A binder for this site on KdgF, a pectin degradation protein from Mycobacteriales, has to cover exposed nonpolar side chains on a set of strands while satisfying the charges and free backbone groups around them. Any polar group that loses its water needs a new partner. The binder here is a nanobody, and each variant is compared with the reference, the best design up to that point. All structures and effects come from computation, and none from experiment.

Target sequence: MQANIFDVKEMIGFKPVQGMDGRAVFGAHMQLTYVTFEPGTVVPIHSHPQEQIGLLLRGDATLLLDTGEVQLTELSSYVVPGDVRHGLVVGWEGAVFVEAFHPVRQDYVDAARGKDVVPFQ

Starting nanobody: QVQLQESGGGLVQPGGSLRLSCAASGFTFSETVMYWVRQAPEKGLEWVSTILSSGGRTYYKDSVKGRFTVSRDNAKNTLYLQMNSLKPEDAAQYYCAKMAEVDSPPQYYDPWEEYRGQGTQVTVSS

Predicted complex (target, then binder):
């Protein structure tokens, strides 16, 4: 087996939510997703079994949790454990995130199908 | 059942002011993120403003920032949009909307379509 190299700039994005562009790199056990949000984008409150770690690279957003509303600024990072409800409100300037998941999100695999992105396995 | 009713629209001259209201029922308003969106003729829905559940944080589209103020009264289950210095470009049908909660991660979610009222018309002309 050998390393696979990806350039997210060259990928075709998928849109789980209006105003969201996602580009995913899938390993056997984990996933990294480069996400661009237009200003004012809202990700509805939801949950998934995968643990999620996010890093805000640019812009600002508010992470919505049952325990409160958490302001994220540039280089803010967070961990959402599996099955924890969360949502997102993106600020005026938009936002760019890197989001990691373990295990891989099959719904993102399905959304990326035919867009030059395949699961590592 | 979620119900949202907008009111307060009307005809106003450029530079004028209007205050929109949105009466909400059928959900826990005080725990829900709310927004205003608008639609001009032959255009898609356009996000205008968002207010978080406590009212402590607000967001605005750049073109309305400084002119519009979103607010809420959680005791009255009412959302407001104060619109000042109105321009012809602001003429539209205005809708309030609530953030959805979904059972699984969204795949083709459009937050502006799922839970909004019937709208109220704002017309800006002499």
């Amino acid at each position: 087996m050998q390393a696979n190299i990806f350039d997210v700039k060259e990928m075709i994005g998928f849109k789980p939510v209006q105003g969201m562009d996602g580009r995913a790199v899938f390993g056997a056990h984990m996933q990294l997703t480069y996400v661009t949000f237009e200003p004012g984008t809202v990700v509805p409150i939801h949950s998934h079994p995968q643990e999620q770690i996010g890093l805000l690279l640019r812009g600002d957003a508010t992470l919505l949790l049952d325990t409160g509303e958490v302001q994220l600024t540039e280089l803010s990072s967070y961990v959402v454990p599996g099955d924890v409800r969360h949502g997102l409100v993106v600020g005026w300037e938009g936002a760019v995130f890197v989001e990691a998941f373990h295990p891989v999100r099959q719904d993102y695999v399905d959304a990326a199908r035919g867009k030059d992105v395949v699961p590592f396995q | 059942q979620v119900q949202l009713q907008e009111s307060g629209g009307g005809l106003v001259q450029p530079g004028g002011s209007l205050r929109l209201s949105c009466a909400a029922s059928g959900f826990t308003f005080s725990e829900t993120v709310m927004y205003w969106v608008r639609q001009a003729p032959e255009k898609g829905l356009e996000w205008v403003s968002t207010i978080l559940s406590s009212g402590g944080r607000t967001y605005y589209k750049d073109s309305v920032k400084g002119r519009f103020t979103v607010s809420r009264d959680n005791a009255k289950n009412t959302l407001y949009l104060q619109m000042n210095s109105l321009k012809p470009e602001d003429a539209a049908q205005y809708y309030c909307a609530k953030m959805a909660e979904v059972d699984s991660p969204p795949q083709y979610y459009d937050p502006w379509e799922e839970y909004r009222g019937q709208g109220t018309q704002v017309t800006v002309s002499s």

Numbering runs sequentially along each chain and follows no antibody scheme. In the starting model, CDR2 lies against target Thr62, Glu69 and Val89, while CDR3 follows target residues 16–18 and 42–46.

The Tyr59→Gln swap in CDR2 compromises predicted affinity. The tyrosine hydrogen-bonds to target Thr62 and rests against Val89 and Gly91. Glutamine, which cannot be placed reliably, can also form hydrogen bonds but probably covers this patch less well than a ring.

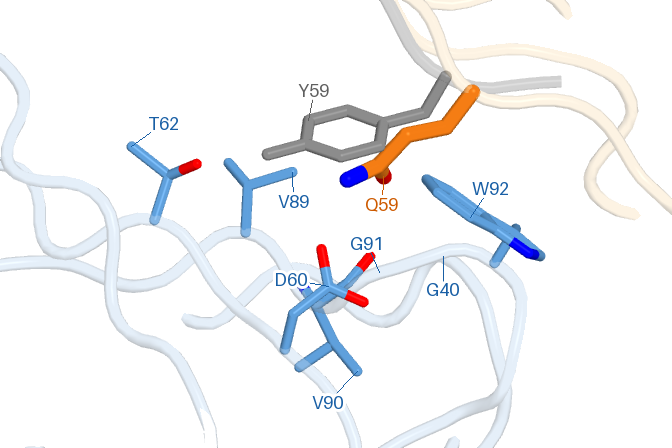
Tyr59→Gln near target Thr62, Val89 and Gly91, with the old side chain gray, the new one orange and target residues blue. These views use one predicted model apiece and draw its polar contacts as dashes; the description keeps to bonds found in a majority of the models.

With Tyr109→Phe and Asp110→Leu in CDR3, predicted binding moves downward. Tyr109 pairs its backbone with target Pro16 and Gln18 and lies against Val17 and Pro44, while Asp110 touches target Gln18. The new arrangement is uncertain, and the cost could come from the missing hydroxyl, the nonpolar leucine or both.

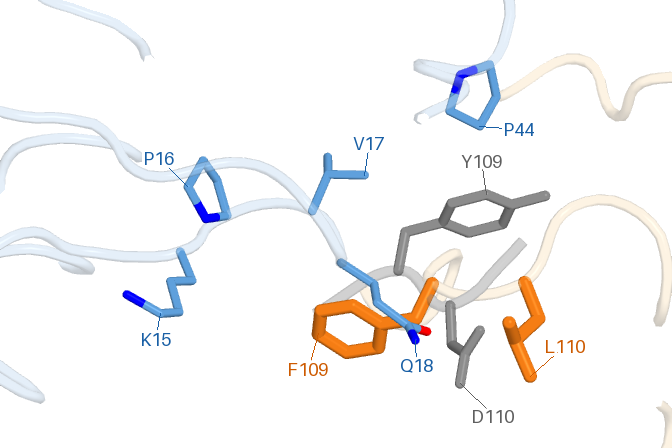
Tyr109→Phe and Asp110→Leu with target Pro16, Val17, Gln18 and Pro44.

If the binder carries Tyr59→Gly and Tyr108→Thr, it is expected to bind less strongly. Neither new residue has a dependable position. Tyr108 holds target Pro16 through its backbone, which threonine could also do, whereas glycine leaves nothing to cover target Val89. That makes position 59 the likelier cause.

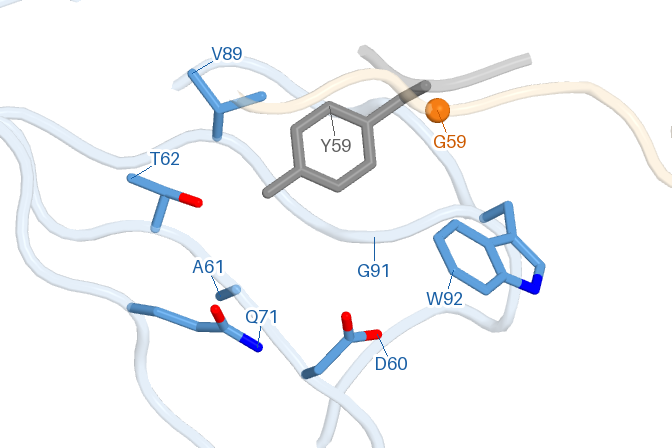
Tyr59→Gly with target Thr62, Val89 and Gly91.

The modelled affinity of the Glu101→Asp, Pro111→Ile variant is lower than that of the reference. In CDR3, Glu101 contacts target Ile45 and forms a salt bridge with Arg85, and Pro111 sits on target Val42. Aspartate may fall short of the arginine, and isoleucine lacks proline's backbone constraint, but the model is too uncertain to confirm either idea.

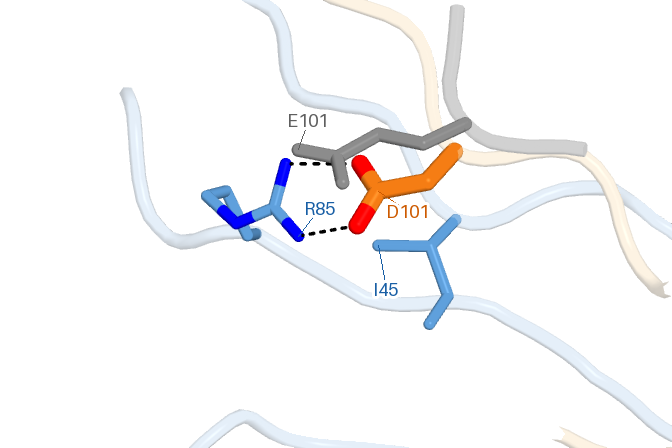
Glu101→Asp with target Ile45 and Arg85.

Together, Tyr109→Leu and Trp112→Ser weaken predicted affinity. Two CDR3 aromatics go at once: the tyrosine against target Val17 and Pro44, and a tryptophan that only grazes target Gln18 and Gly40. No clear pose emerges, though the smaller replacements plausibly give the loop less support.

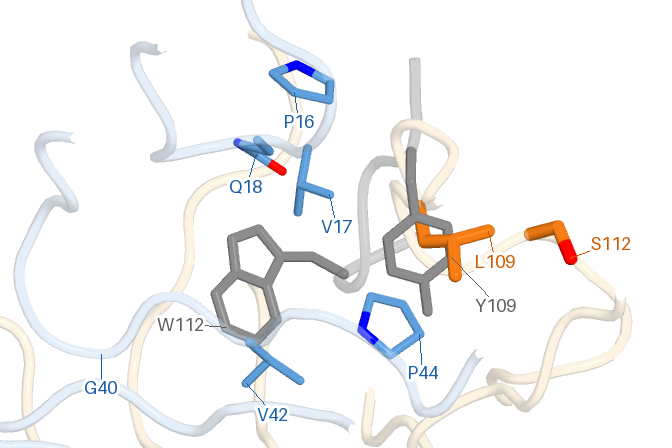
Tyr109→Leu and Trp112→Ser with target Val17, Gln18, Gly40 and Pro44.

For Leu52→Asn with Pro111→Leu, the computed direction of binding is downward. Leu52 in CDR2 fits among target Thr62, Glu69 and Val89, where an amide might be buried without a partner. The proline on target Val42 is also removed, and neither replacement is placed with confidence, so the blame cannot be divided.

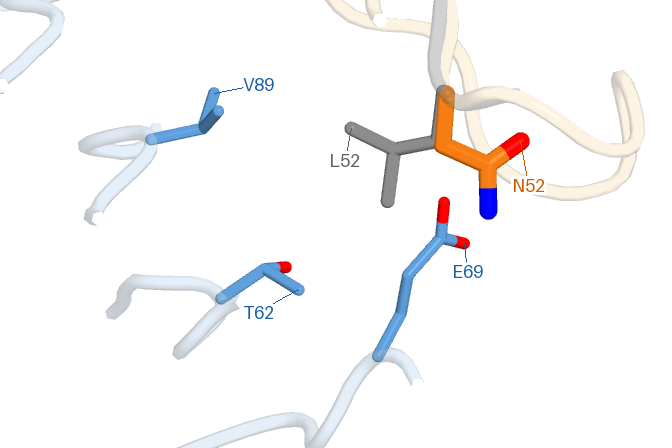
Leu52→Asn laid onto the reference pose, with target Thr62, Glu69 and Val89.

Given Met99→Leu and Pro106→Ile in CDR3, the binder is predicted to hold the target less tightly. Met99 reaches target Val42, Pro44, Ile45 and Leu64, and Pro106 nestles against target Val17, Pro44 and His46. Both swaps keep a nonpolar side chain, which suggests that shape matters, although the resulting geometry is unresolved.

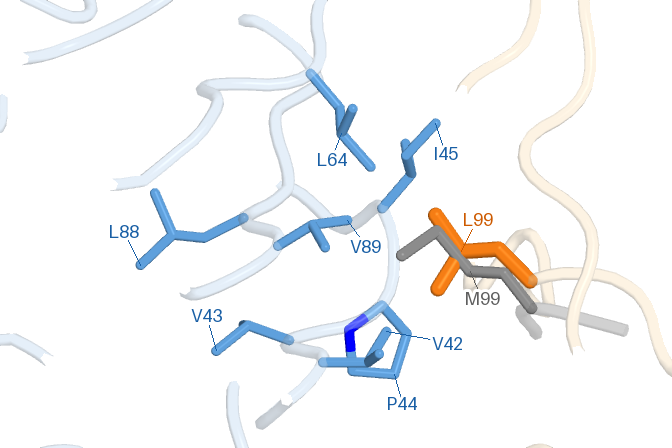
Met99→Leu with target Val42, Pro44, Ile45 and Leu64.

The Tyr59→His, Gln107→Tyr variant seems to have about the same predicted affinity as the reference. Histidine loses the hydrogen bond to target Thr62 and only brushes Val89 and Gly91. Binder position 107, in CDR3, skims target Lys15 and Pro16 either way, and binder Pro105 leaves target His48. A flat ring at 59 may be enough, or the swaps may offset each other. The starting design remains the reference.

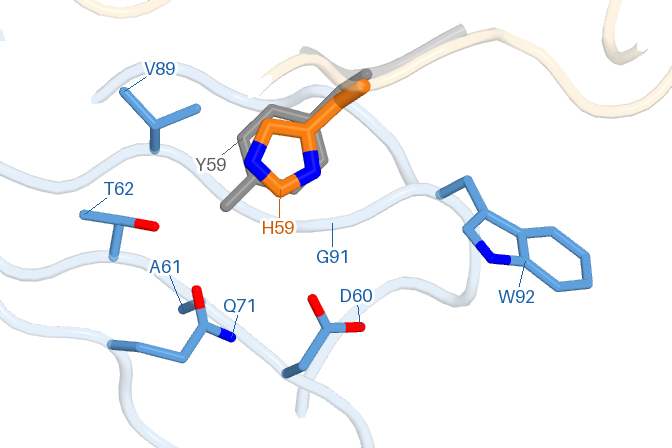
Tyr59→His with target Asp60, Thr62, Val89 and Gly91.

The Pro111→Asn swap reduces predicted affinity. Made alone, it shows that this position matters in its own right. Asparagine has no trustworthy placement, but it presumably supplies neither the nonpolar contact with target Val42 nor the stiffness of the ring. The losses in variants with isoleucine or leucine here are consistent with a need for proline's shape.

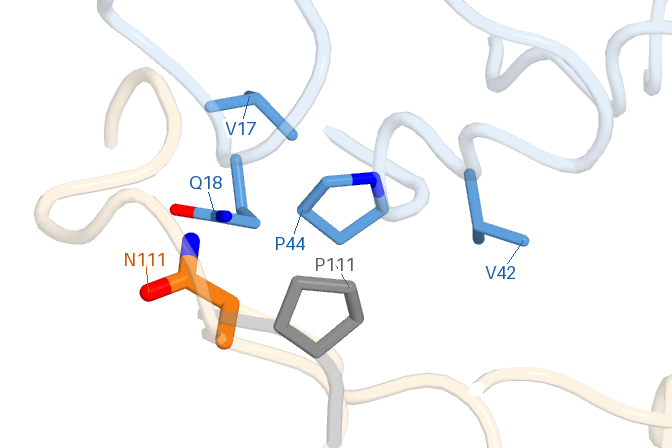
Pro111→Asn laid onto the reference pose, with target Val17, Gln18, Val42 and Pro44.

With Tyr35→Trp in CDR1 and Ala100→Leu in CDR3, computed binding falls. Tyr35 leans on target Val42, and Ala100 makes a backbone hydrogen bond with target Ile45. Added bulk could obstruct the close approach that backbone pairing requires, though there is no reliable pose to check this against.

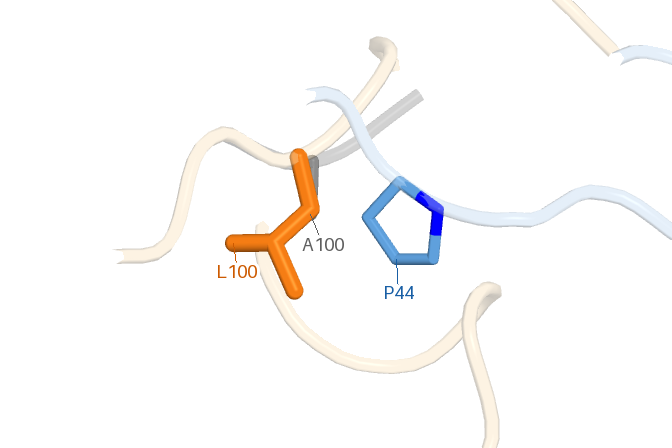
Ala100→Leu with target Pro44.

If CDR3 receives Ser104→Gly, the binder is predicted to bind far more strongly. Serine hardly meets target His46, and glycine is similarly peripheral to His46 and Ser47. Next door, binder Pro105 shifts from target His46 and Arg105 to target Asp107. These contacts do not explain so large a gain. Glycine may allow a turn that is strained with serine. This variant becomes the reference.

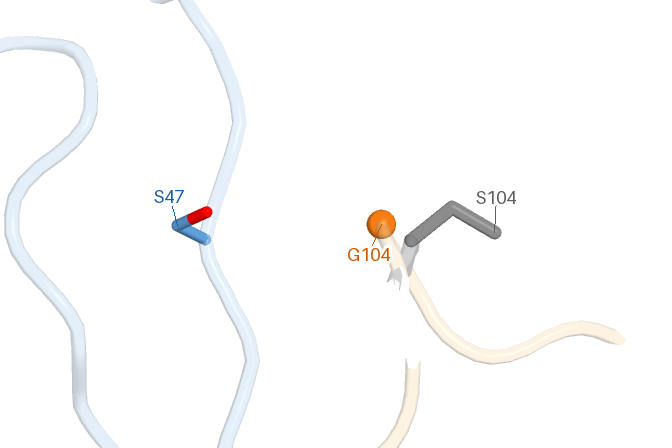
Ser104→Gly with target Ser47.

The Val33→Leu variant's modelled affinity is far lower than that of the new reference. This CDR1 valine fits against target Leu64 and Val89, whereas leucine finds no well-defined position. Since both are nonpolar, the likely difficulty is a longer, differently branched side chain in a tight space.

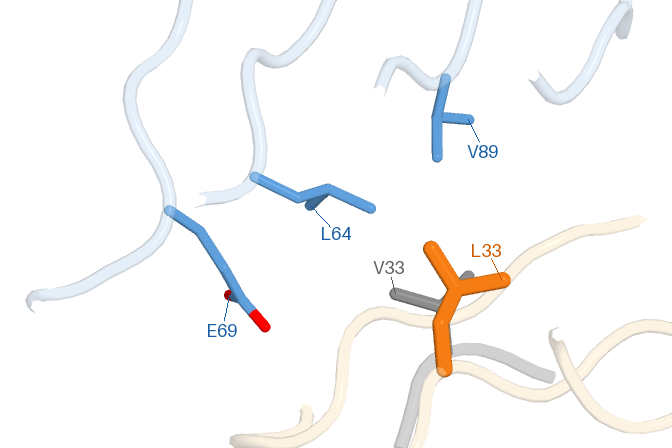
Val33→Leu with target Leu64, Glu69 and Val89.

Combining Val33→Lys and Pro111→His severely compromises predicted affinity. Compact residues facing target Leu64, Val89 and Val42 give way to larger, polar ones whose positions are uncertain. Burying a lysine charge is probably costly even with target Glu69 nearby, but either swap could account for the loss.

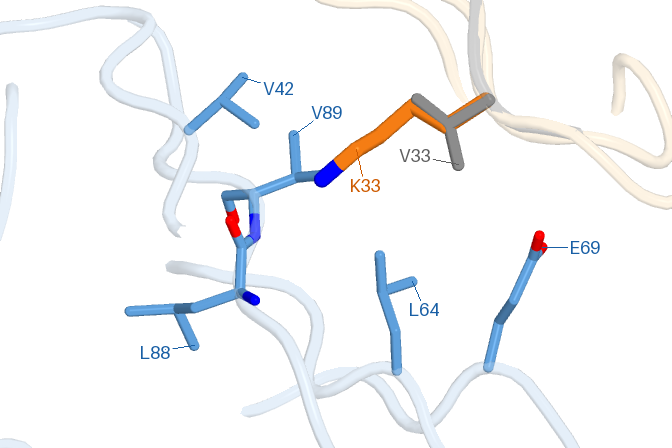
Val33→Lys laid onto the reference pose, with target Val42, Leu64, Glu69 and Val89.

For Tyr108→Gln with Asp110→Asn, predicted binding moves upward. Gln108 keeps the backbone bond to target Pro16, so that bond needs no aromatic side chain. Asn110 settles against target Gln18, which the aspartate only grazes in the reference, and framework Lys65 gains contact with target Trp92. A neutral amide may be easier to bury than a carboxylate, although neither swap is tested alone. Both are carried forward.

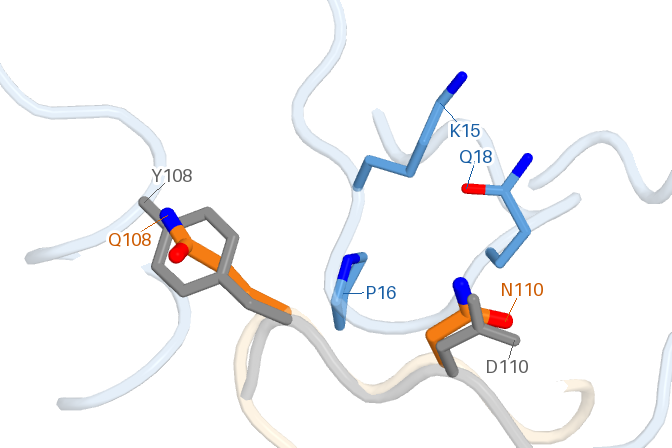
Tyr108→Gln and Asp110→Asn with target Lys15, Pro16 and Gln18.

If edited by Gln107→Tyr and Tyr109→Thr, the binder is expected to bind far less strongly. The new tyrosine gains contacts with target Pro16, Asp107, Tyr108 and Val117. Thr109, however, loses the backbone bonds to target Pro16 and Gln18 and the packing against Val17 and Pro44, keeping only a faint contact with Phe120. Binder Val102, Asn110 and Trp112 also leave their partners, with Val102 moving to target His46. Because Gln107→Tyr appears earlier in a neutral variant, losing the ring at 109 is the likelier cause of this rearrangement. Neither swap is kept.

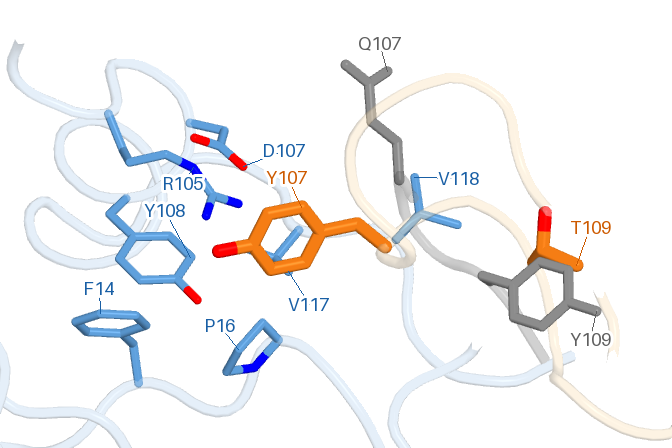
Gln107→Tyr and Tyr109→Thr, with the old binder laid onto the new pose, near target Pro16, Asp107, Tyr108 and Val117.

The computed affinity of the Ser54→Lys, Gly55→Ser variant is higher than that of the reference. Before the swaps, these CDR2 positions scarcely engage the target. Lys54 now hydrogen-bonds to the backbone of target Asp66 and lies along Glu69. Both new residues bond to that glutamate through their backbones, and the Ser55 hydroxyl adds to this, while binder Met99 loses contact with target Pro44. Surrounding the carboxylate with donors, with a positive charge nearby, plausibly explains the pair's gain. Both swaps are kept.

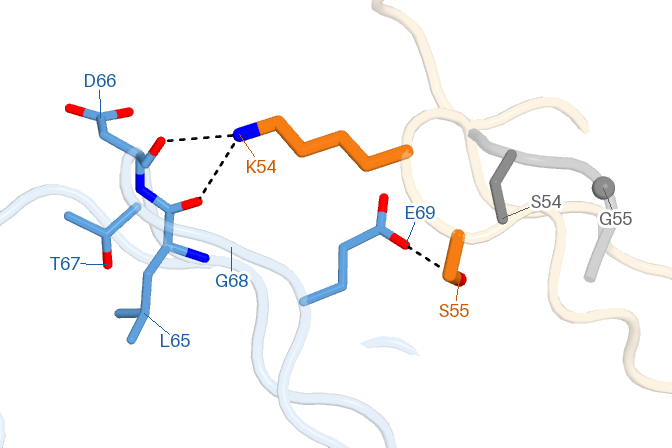
Ser54→Lys and Gly55→Ser with target Asp66, Thr67, Gly68 and Glu69.

The best design overall combines Ser54→Lys, Gly55→Ser, Ser104→Gly, Tyr108→Gln and Asp110→Asn. It is predicted to bind far better than the start, and its interface is modelled with confidence.

Final nanobody: QVQLQESGGGLVQPGGSLRLSCAASGFTFSETVMYWVRQAPEKGLEWVSTILSKSGRTYYKDSVKGRFTVSRDNAKNTLYLQMNSLKPEDAAQYYCAKMAEVDGPPQQYNPWEEYRGQGTQVTVSS

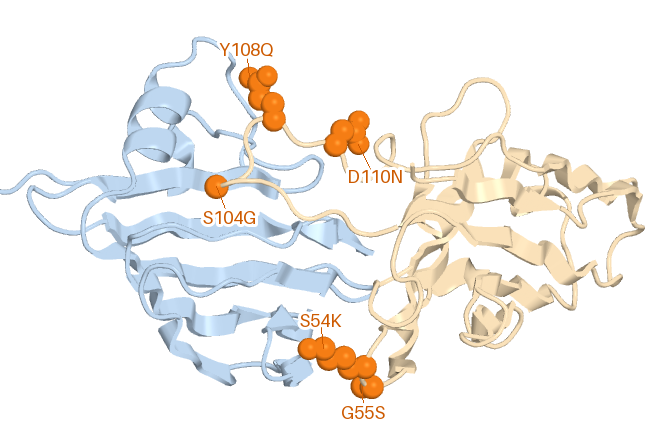
The final complex, with the target pale blue, the binder pale orange and side chains that differ from the start as orange spheres.

The predictions favor a binder that fits the target's nonpolar surface closely: a compact Val33 on target Leu64, Leu52 and a ring at 59 on target Val89, and Tyr35, Met99 and Pro111 around target Val42. In CDR3 they favor backbone pairing with target Pro16, Gln18 and Ile45, supported by binder Pro106 and Tyr109, along with glycine at 104, neutral amides at 108 and 110, and Glu101 within reach of target Arg85. In CDR2 they favor hydrogen-bond donors at positions 53–55 around target Glu69. Single swaps support the choices at 33, 59, 104 and 111, while the others rest on paired swaps or modelled contacts. The predictions argue against extra bulk at 33, removing the ring at 59, replacing Tyr109 or Pro111, and gaining peripheral contacts at the expense of backbone hydrogen bonds.